# Reading a nanobody interface, mutation by mutation

The starting design is a nanobody modelled against a transporter associated domain-containing protein from Micromonosporaceae. Its CDR1 and CDR2 loops sit against a proline-rich target loop and a neighbouring helix, while CDR3 runs alongside a target strand, backbone to backbone. All structures and binding effects described here come from computation, not measurement.

Target sequence: MVRETDGALLLPGDFPLHDLPDVGVRLTFPLPRDYTTVAGLVLAGLGRLPTGPGDTVRLPGLTVEVVEVADRAVRRVRLRGPAAQC

Starting nanobody: QVQLVESGGGLVQAGGSLRLSCAASGFTGPIRFAYWYRQAPGKEREWVAAIFRSGSDTRYADSVKGRFTISRDNAKNTVYLQMNSLKPEDTAVYYCNVNIPESDTTADQYWGQGTQVTVSA

Here is the predicted structure of the unmutated complex.
């Protein structure tokens, strides 16, 4: 996990959604049970394989942006949530 | 231009029922995530119910479990909230929030304007 200067969090794509509170991201709404990682959440929101860096899913108080894609997998994402925003 | 229109609110006696609808238009993909929130006067907006791409994956706040049912009609791009056994504490403006893949690279969220639900004793 890397915190950027604007308060965003860089996370690996396999970062578990259940661990978001550990990095200060606390959601007041549920996420789909069929996906357990931040990469899975991106796929669930887009409904397709990632096309590359910049793919974005926006939810209430949470933005997930793809930063790195390799081998048709999301390797890194940038999160902006209620606790991660300036 | 994505638009969300909530409807179905109104005044109802305690113990009664209402069915809210959230009709979404102005896009070509399916709704991915849908949420109902509510906001009572002087309180923060709170999450009430959620439904996901699989219509069987539904979630409810503890305060409404067993009384409210969320559902969706993908052919109409509409999300519903069936509210039964209504109590005065359910009085609030109810909002829908949906996540829609609006382009190949973006799935954005949208809020409706809200519909008032008033439950009298």
């Amino acid at each position: 996990m890397v915190r950027e200067t604007d308060g965003a969090l860089l996370l690996p794509g396999d970062f578990p959604l259940h661990d978001l509170p550990d990095v200060g991201v606390r959601l007041t709404f549920p996420l789909p049970r069929d996906y357990t990682t931040v990469a899975g959440l991106v796929l669930a929101g887009l409904g397709r394989l990632p096309t590359g860096p910049g793919d974005t899913v926006r939810l209430p108080g949470l933005t997930v942006e793809v930063v790195e894609v390799a081998d048709r997998a999301v390797r890194r994402v940038r999160l902006r949530g209620p606790a991660a925003q300036c | 231009q994505v638009q969300l229109v909530e409807s179905g609110g109104g005044l109802v006696q305690a113990g009664g029922s209402l069915r809210l609808s959230c009709a979404a238009s102005g896009f070509t993909g399916p709704i991915r995530f849908a949420y109902w929130y509510r906001q009572a006067p002087g309180k923060e907006r709170e999450w009430v119910a959620a439904i996901f791409r699989s219509g069987s994956d539904t979630r409810y706040a503890d305060s409404v479990k067993g009384r409210f049912t969320i559902s969706r009609d993908n052919a109409k791009n509409t999300v519903y909230l069936q509210m039964n056994s209504l109590k005065p504490e359910d009085t609030a403006v109810y909002y829908c929030n949906v996540n829609i893949p609006e382009s190949d690279t973006t799935a954005d969220q949208y809020w409706g304007q809200g519909t008032q639900v008033t439950v009298s004793a």

Numbering runs sequentially along each chain and follows no antibody scheme. Target residues are always labelled as such; all others belong to the nanobody.

## The loop and strand contacts

Round 1. Tyr35 lies against target Phe29 and Pro30, Asp57 hydrogen-bonds to the backbone of target Arg33, and Asp108 forms a salt bridge with target Arg58. What happens with glycine in place of Tyr35, histidine in place of Asp57 and glutamate in place of Asp108?

Result: The variant scores far below the starting design and cannot be placed reliably on the target. Losing a ring and a negative charge beside the target loop may contribute, but the mutations cannot be judged separately.

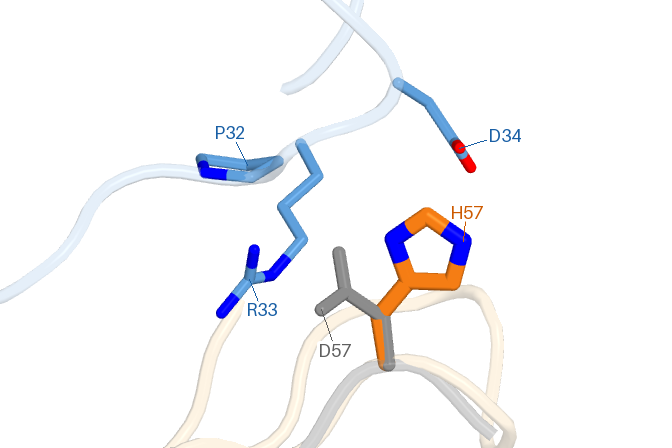
Histidine (new side chain, orange) in place of Asp57 (old, gray), laid onto the earlier pose beside target Pro32, Arg33 and Asp34 (blue). These views use one predicted model apiece and draw its polar contacts as dashes; only those that persist from model to model count as bonds in the text.

Round 2. Tyr35 also hydrogen-bonds to the backbone of target Pro30, while Asn99 bonds to that of target Arg58 and touches target Leu59. How do tryptophan in place of Tyr35 and tyrosine in place of Asn99 fare?

Result: Predicted affinity is much lower, and no dependable pose emerges. Two enlarged side chains may crowd the interface.

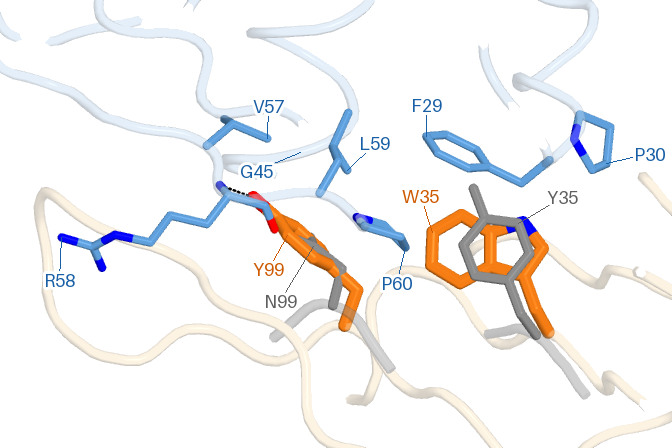
Tryptophan in place of Tyr35 and tyrosine in place of Asn99, with target Phe29, Pro30 and Leu59.

Round 3. Thr105 touches target Asp55, and Ala107 touches target Gly45, Leu46 and Val57. What follows from serine in place of Thr105 and isoleucine in place of Ala107?

Result: The variant scores about level with the starting design, which is retained. Contacts from these positions to target Asp55 and Gly45 disappear, but their backbone hydrogen bonds to the strand persist, which may explain the tolerance.

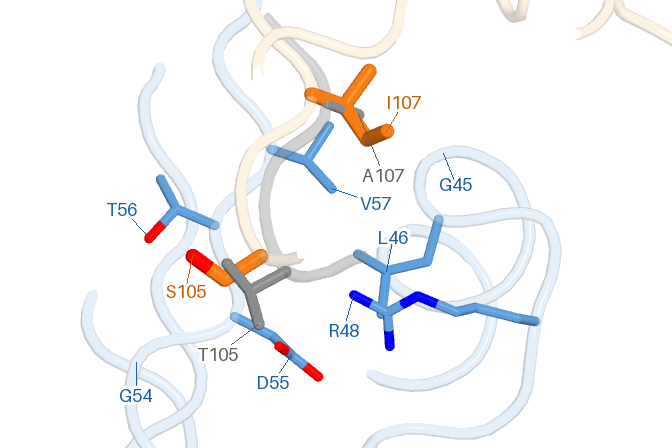
Serine in place of Thr105 and isoleucine in place of Ala107, with target Leu46, Asp55, Thr56 and Val57.

Round 4. Ser54 has no lasting contact, whereas Asp57 rests against target Arg33. What is the effect of lysine in place of Ser54 and serine in place of Asp57?

Result: The pair is predicted to impair binding. Lys54 gains a salt bridge to target Asp34, but Ser57 loses hold of target Arg33, and Arg59 stops packing against it. The new bridge apparently cannot repay those losses.

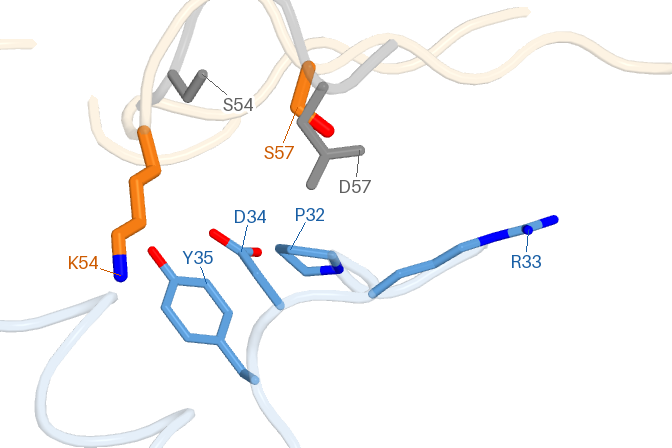
Lysine in place of Ser54 and serine in place of Asp57, near target Arg33 and Asp34.

Round 5. Phe33 nestles among target Pro32, Leu41, Ala44, Gly45 and Leu59; Phe52 covers target Pro30, Leu31 and Pro32; Asp57 meets target Arg33. What about tyrosine in place of Phe33, methionine in place of Phe52 and phenylalanine in place of Asp57?

Result: This combination scores far below the starting design, with its placement uncertain. Burying a hydroxyl in a nonpolar pocket could be costly, as could either of the other changes.

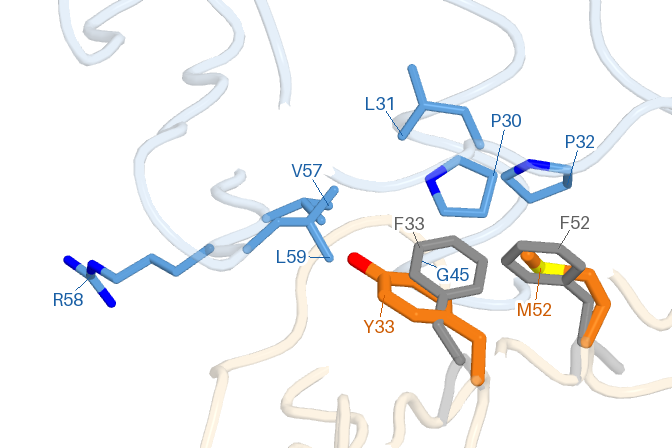
Tyrosine in place of Phe33 and methionine in place of Phe52, laid onto the earlier pose near target Pro30, Pro32 and Leu59.

Round 6. Arg32 leans on target Gly45, and Thr105 on target Asp55. How does the design respond to asparagine in place of Arg32 and serine in place of Thr105?

Result: Predicted affinity is essentially unchanged, and neither mutation is kept. Ser105 preserves the threonine's contacts, while Asn32 adds hydrogen bonds to the backbone of target Ala44 and Gly45. Such bonds may merely replace ones made with water.

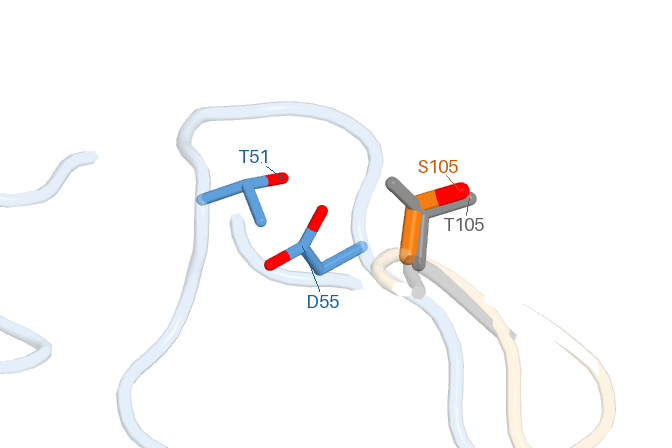
Serine in place of Thr105, with target Thr51 and Asp55.

Round 7. Phe52 covers the target's proline-rich loop, and Ala107 sits by target Leu46 and Val57. What comes of tryptophan in place of Phe52 and glutamate in place of Ala107?

Result: Together they are predicted to impair binding severely, leaving no trustworthy pose. The larger ring may not fit, or the charge may be unwelcome among nonpolar neighbours.

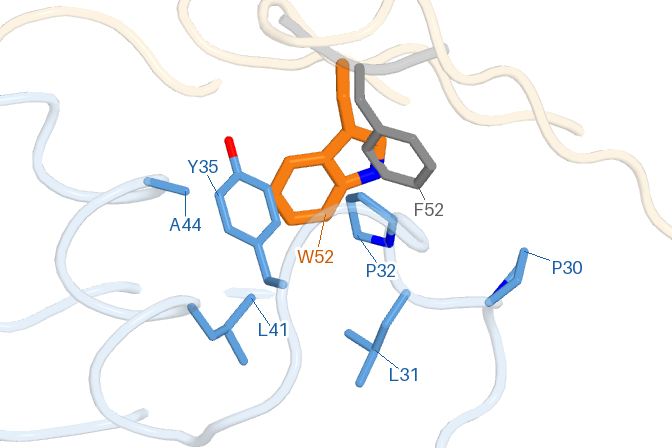
Tryptophan in place of Phe52, with target Pro30, Leu31 and Pro32.

Round 8. Tyr35 and Arg59 hydrogen-bond to the backbone of target Pro30 and Leu31, respectively, and Ala107 pairs with target Thr56 and Arg58. What happens with leucine in place of Tyr35, leucine in place of Arg59 and proline in place of Ala107?

Result: Predicted affinity is far lower, and the contacts cannot be assigned. Proline lacks the amide hydrogen used in strand pairing, and leucine side chains cannot hydrogen-bond, so both regions may suffer.

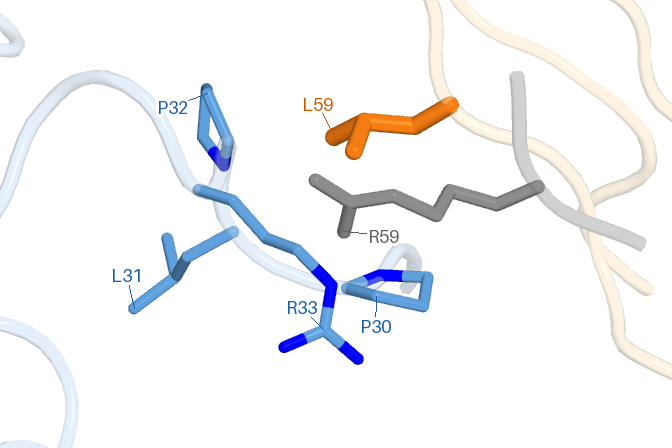
Leucine in place of Arg59, beside target Pro30 through Arg33.

Round 9. Phe52 spans target Pro30 through Pro32, and Asp108 pairs its charge with target Arg58. How do valine in place of Phe52 and tryptophan in place of Asp108 compare?

Result: The variant scores far below the starting design and finds no convincing pose. Reduced loop coverage and the loss of a salt bridge are both plausible causes.

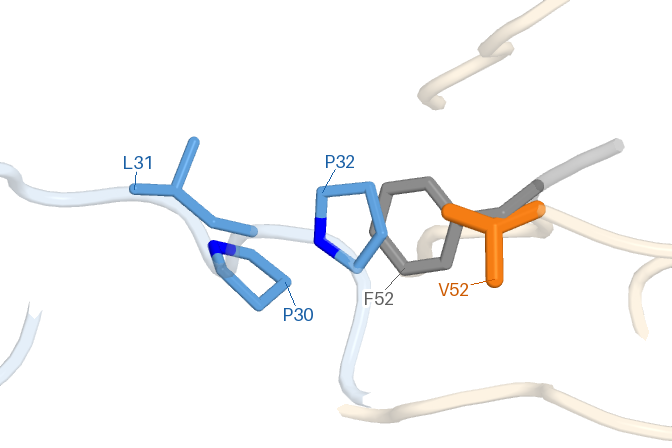
Valine in place of Phe52, laid onto the earlier pose beside target Pro30, Leu31 and Pro32.

## The strand's end and the prolines

Round 10. Gln109 pairs its backbone with target Arg58, hydrogen-bonds to the backbone of target Leu59, and lies along target Arg58 through Pro60. What does asparagine in place of Gln109 do?

Result: It is predicted to improve binding, and this becomes the best design so far. Asn109 keeps the backbone pairing, while its side chain bonds to the backbone of target Arg58 instead. An amide one carbon shorter seems to fit this strand better.

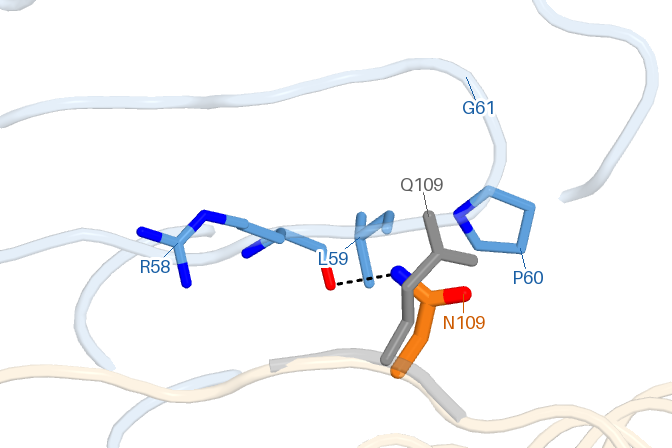
Asparagine in place of Gln109, with target Arg58 through Gly61.

Round 11. Asn109 now bonds to target Arg58 and touches target Leu59 and Pro60. What about phenylalanine in place of Asn109?

Result: Predicted affinity is much lower than for the best design so far. The ring contacts all three residues, but the hydrogen bonds vanish, and Thr105 loses touch with target Asp55. Packing alone appears to be a poor substitute for polar bonding here.

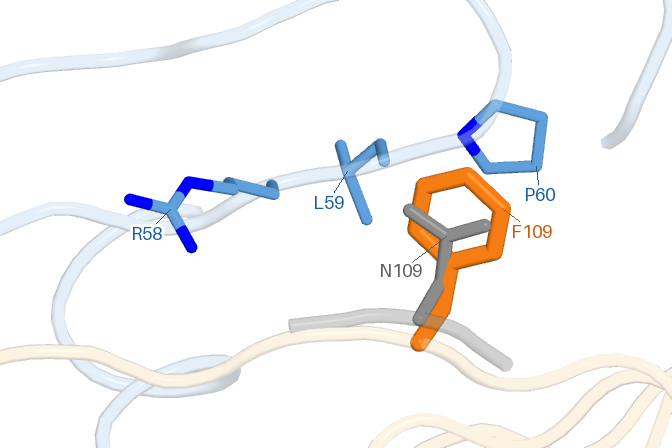
Phenylalanine in place of Asn109, with target Arg58, Leu59 and Pro60.

Round 12. Phe52 still lies across target Pro30, Leu31 and Pro32. How does alanine in place of Phe52 fare?

Result: It scores far below the best design so far. Ala52 reaches only target Pro32, and Tyr35 loses both its packing and its hydrogen bond with target Pro30. Aromatic rings stack well on prolines, and this one probably steadies neighbouring contacts too.

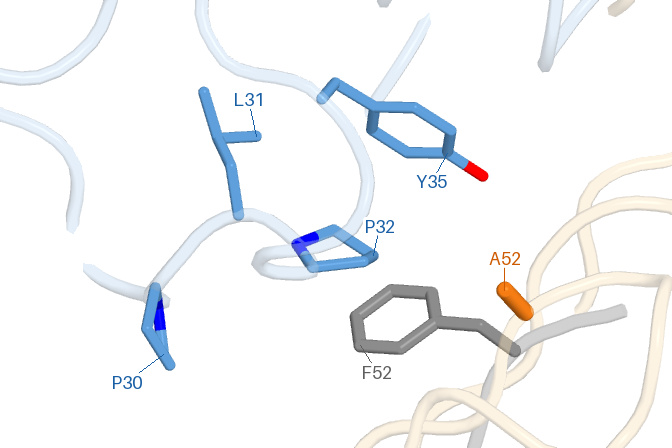
Alanine in place of Phe52, with target Pro30, Leu31 and Pro32.

Round 13. Arg59 touches target Pro30 and Arg33, Ser103 has no regular partner, and Ala107 adjoins target Val57. What follows from tyrosine in place of Arg59, isoleucine in place of Ser103 and tryptophan in place of Ala107?

Result: The set is predicted to impair binding greatly, and no reliable pose remains. Added bulk may outweigh any relief from removing a positive charge near target Arg33.

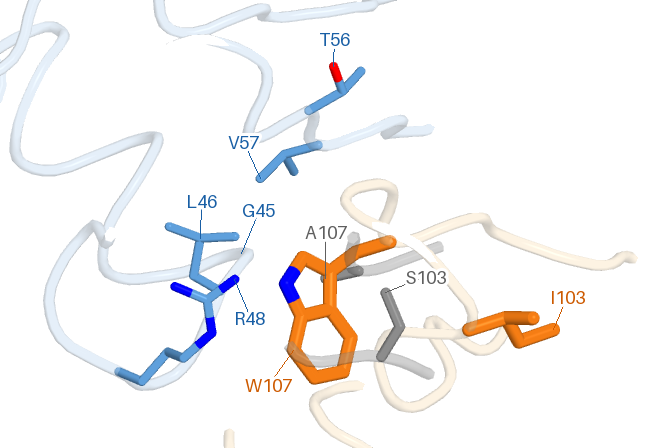
Isoleucine in place of Ser103 and tryptophan in place of Ala107, near target Leu46, Arg48 and Val57.

## Between the helix and the strand

Round 14. Arg53 makes no sustained contact, Thr105 meets target Asp55 and Thr56, and Thr106 grazes target Leu46, Thr56 and Arg58. What happens with histidine in place of Arg53, serine in place of Thr105 and isoleucine in place of Thr106?

Result: Predicted affinity is higher, and all three mutations join Asn109. Ile106 additionally brushes target Gly54, but the contacts change too little to explain the gain.

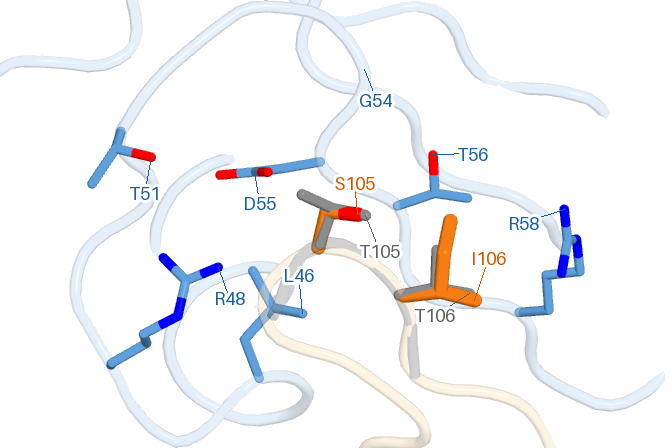
Serine in place of Thr105 and isoleucine in place of Thr106, with target Leu46, Gly54, Asp55 and Thr56.

Round 15. Tyr35 contacts target Phe29 and Pro30, and Asn99 contacts target Arg58 and Leu59, each hydrogen-bonding to the target backbone. What is the effect of lysine in place of Tyr35 and leucine in place of Asn99?

Result: The pair scores above the best design so far and is carried forward. Both hydrogen bonds go, and Lys35 touches only target Phe29, but Leu99 settles against target Gly45, Val57 and Leu59. Filling that nonpolar patch is a plausible benefit, although neither mutation is tested alone.

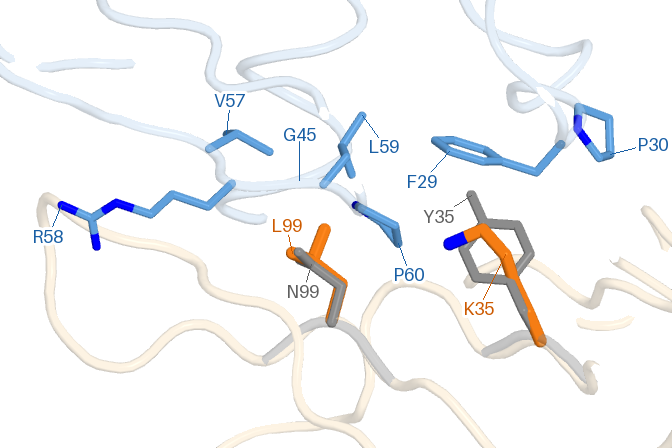
Lysine in place of Tyr35 and leucine in place of Asn99, with target Phe29, Gly45, Val57 and Leu59.

Round 16. Ala107 now touches target Leu46 while pairing with target Thr56 and Arg58. What does phenylalanine in place of Ala107 do?

Result: Predicted affinity is lower. Phe107 keeps the same partners, but Ser105 parts from target Asp55 and Arg32 trades its contact with target Gly47 for a bond to target Gly45. The ring may displace its neighbours without adding useful packing.

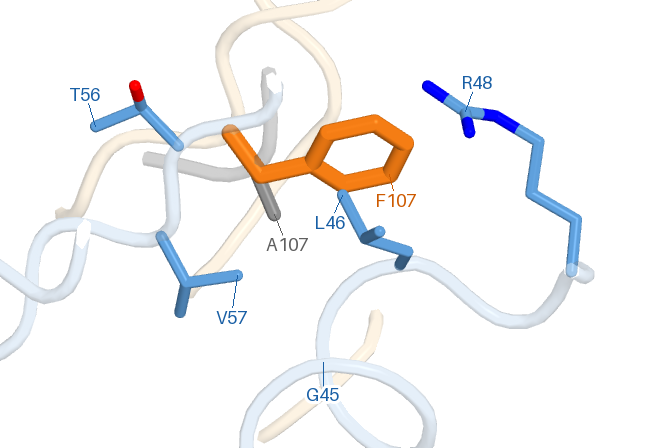
Phenylalanine in place of Ala107, near target Gly45, Leu46 and Thr56.

Round 17. Ser54 skims target Asp34, Leu99 fills the nonpolar patch, and Asp108 bridges to target Arg58. How do phenylalanine in place of Ser54, threonine in place of Leu99 and phenylalanine in place of Asp108 fare?

Result: They score far below the best design so far. Thr99 bonds to the backbone of target Arg58 but lacks leucine's packing, and neither ring finds a firm contact. The salt bridge and Asn109's hydrogen bonds also disappear, suggesting a looser hold on the strand.

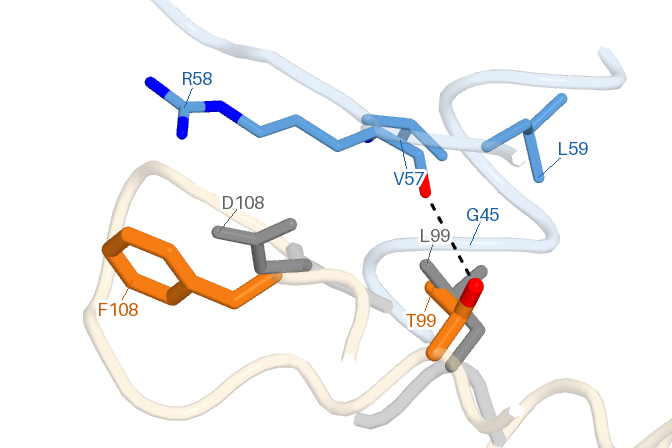
Threonine in place of Leu99 and phenylalanine in place of Asp108, with target Val57, Arg58 and Leu59.

Round 18. Phe33 occupies the pocket between the target's loop, helix and strand, and Asp57 now also forms a salt bridge with target Arg33. What comes of leucine in place of Phe33 and asparagine in place of Asp57?

Result: The mutations are predicted to impair binding sharply. Leu33 only grazes target Phe29 and Leu59, Asn57 switches to a hydrogen bond with target Asp34, and Phe52 slips off target Pro30. An underfilled pocket and the lost charge pair could each contribute.

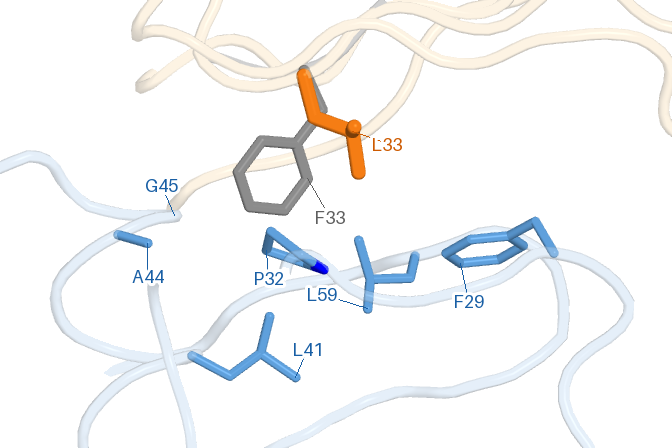
Leucine in place of Phe33, with target Pro32, Leu41, Ala44 and Leu59.

## The whole interface

The best design overall comes from round 15 and scores far above the start, with a confidently predicted interface. It carries Lys35, His53, Leu99, Ser105, Ile106 and Asn109.

Final nanobody: QVQLVESGGGLVQAGGSLRLSCAASGFTGPIRFAKWYRQAPGKEREWVAAIFHSGSDTRYADSVKGRFTISRDNAKNTVYLQMNSLKPEDTAVYYCNVLIPESDSIADNYWGQGTQVTVSA

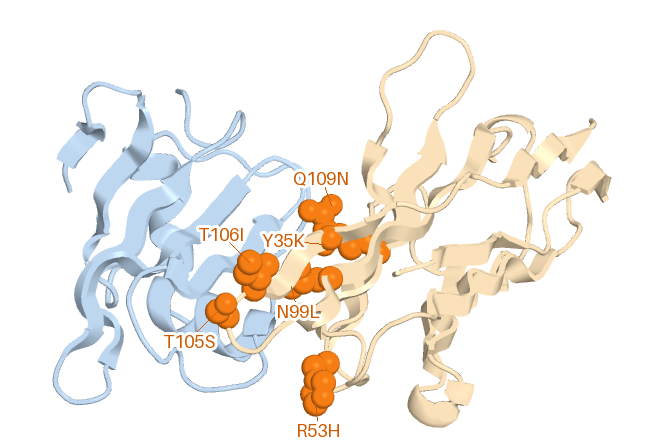
The final complex, with the target pale blue, the nanobody pale orange and side chains that differ from the start as orange spheres.

At the target's loop and helix, the predictions favor phenylalanine at nanobody positions 33 and 52, one filling the pocket and the other covering the prolines. Trp47 and Arg59 add loop contacts, and Asp57 supplies a negative charge for target Arg33. Position 35 need not be aromatic, at least when lysine there accompanies Leu99.

Along the strand, they favor backbone pairing through positions 105, 107 and 109, with a nonpolar leucine at 99, aspartate at 108 facing target Arg58, and asparagine's short amide at 109.

Single mutations argue most directly against cutting Phe52 down to alanine or putting an aromatic ring at 107 or 109. Combined mutations suggest, less certainly, avoiding replacements for Phe33 and keeping the negative charges at 57 and 108.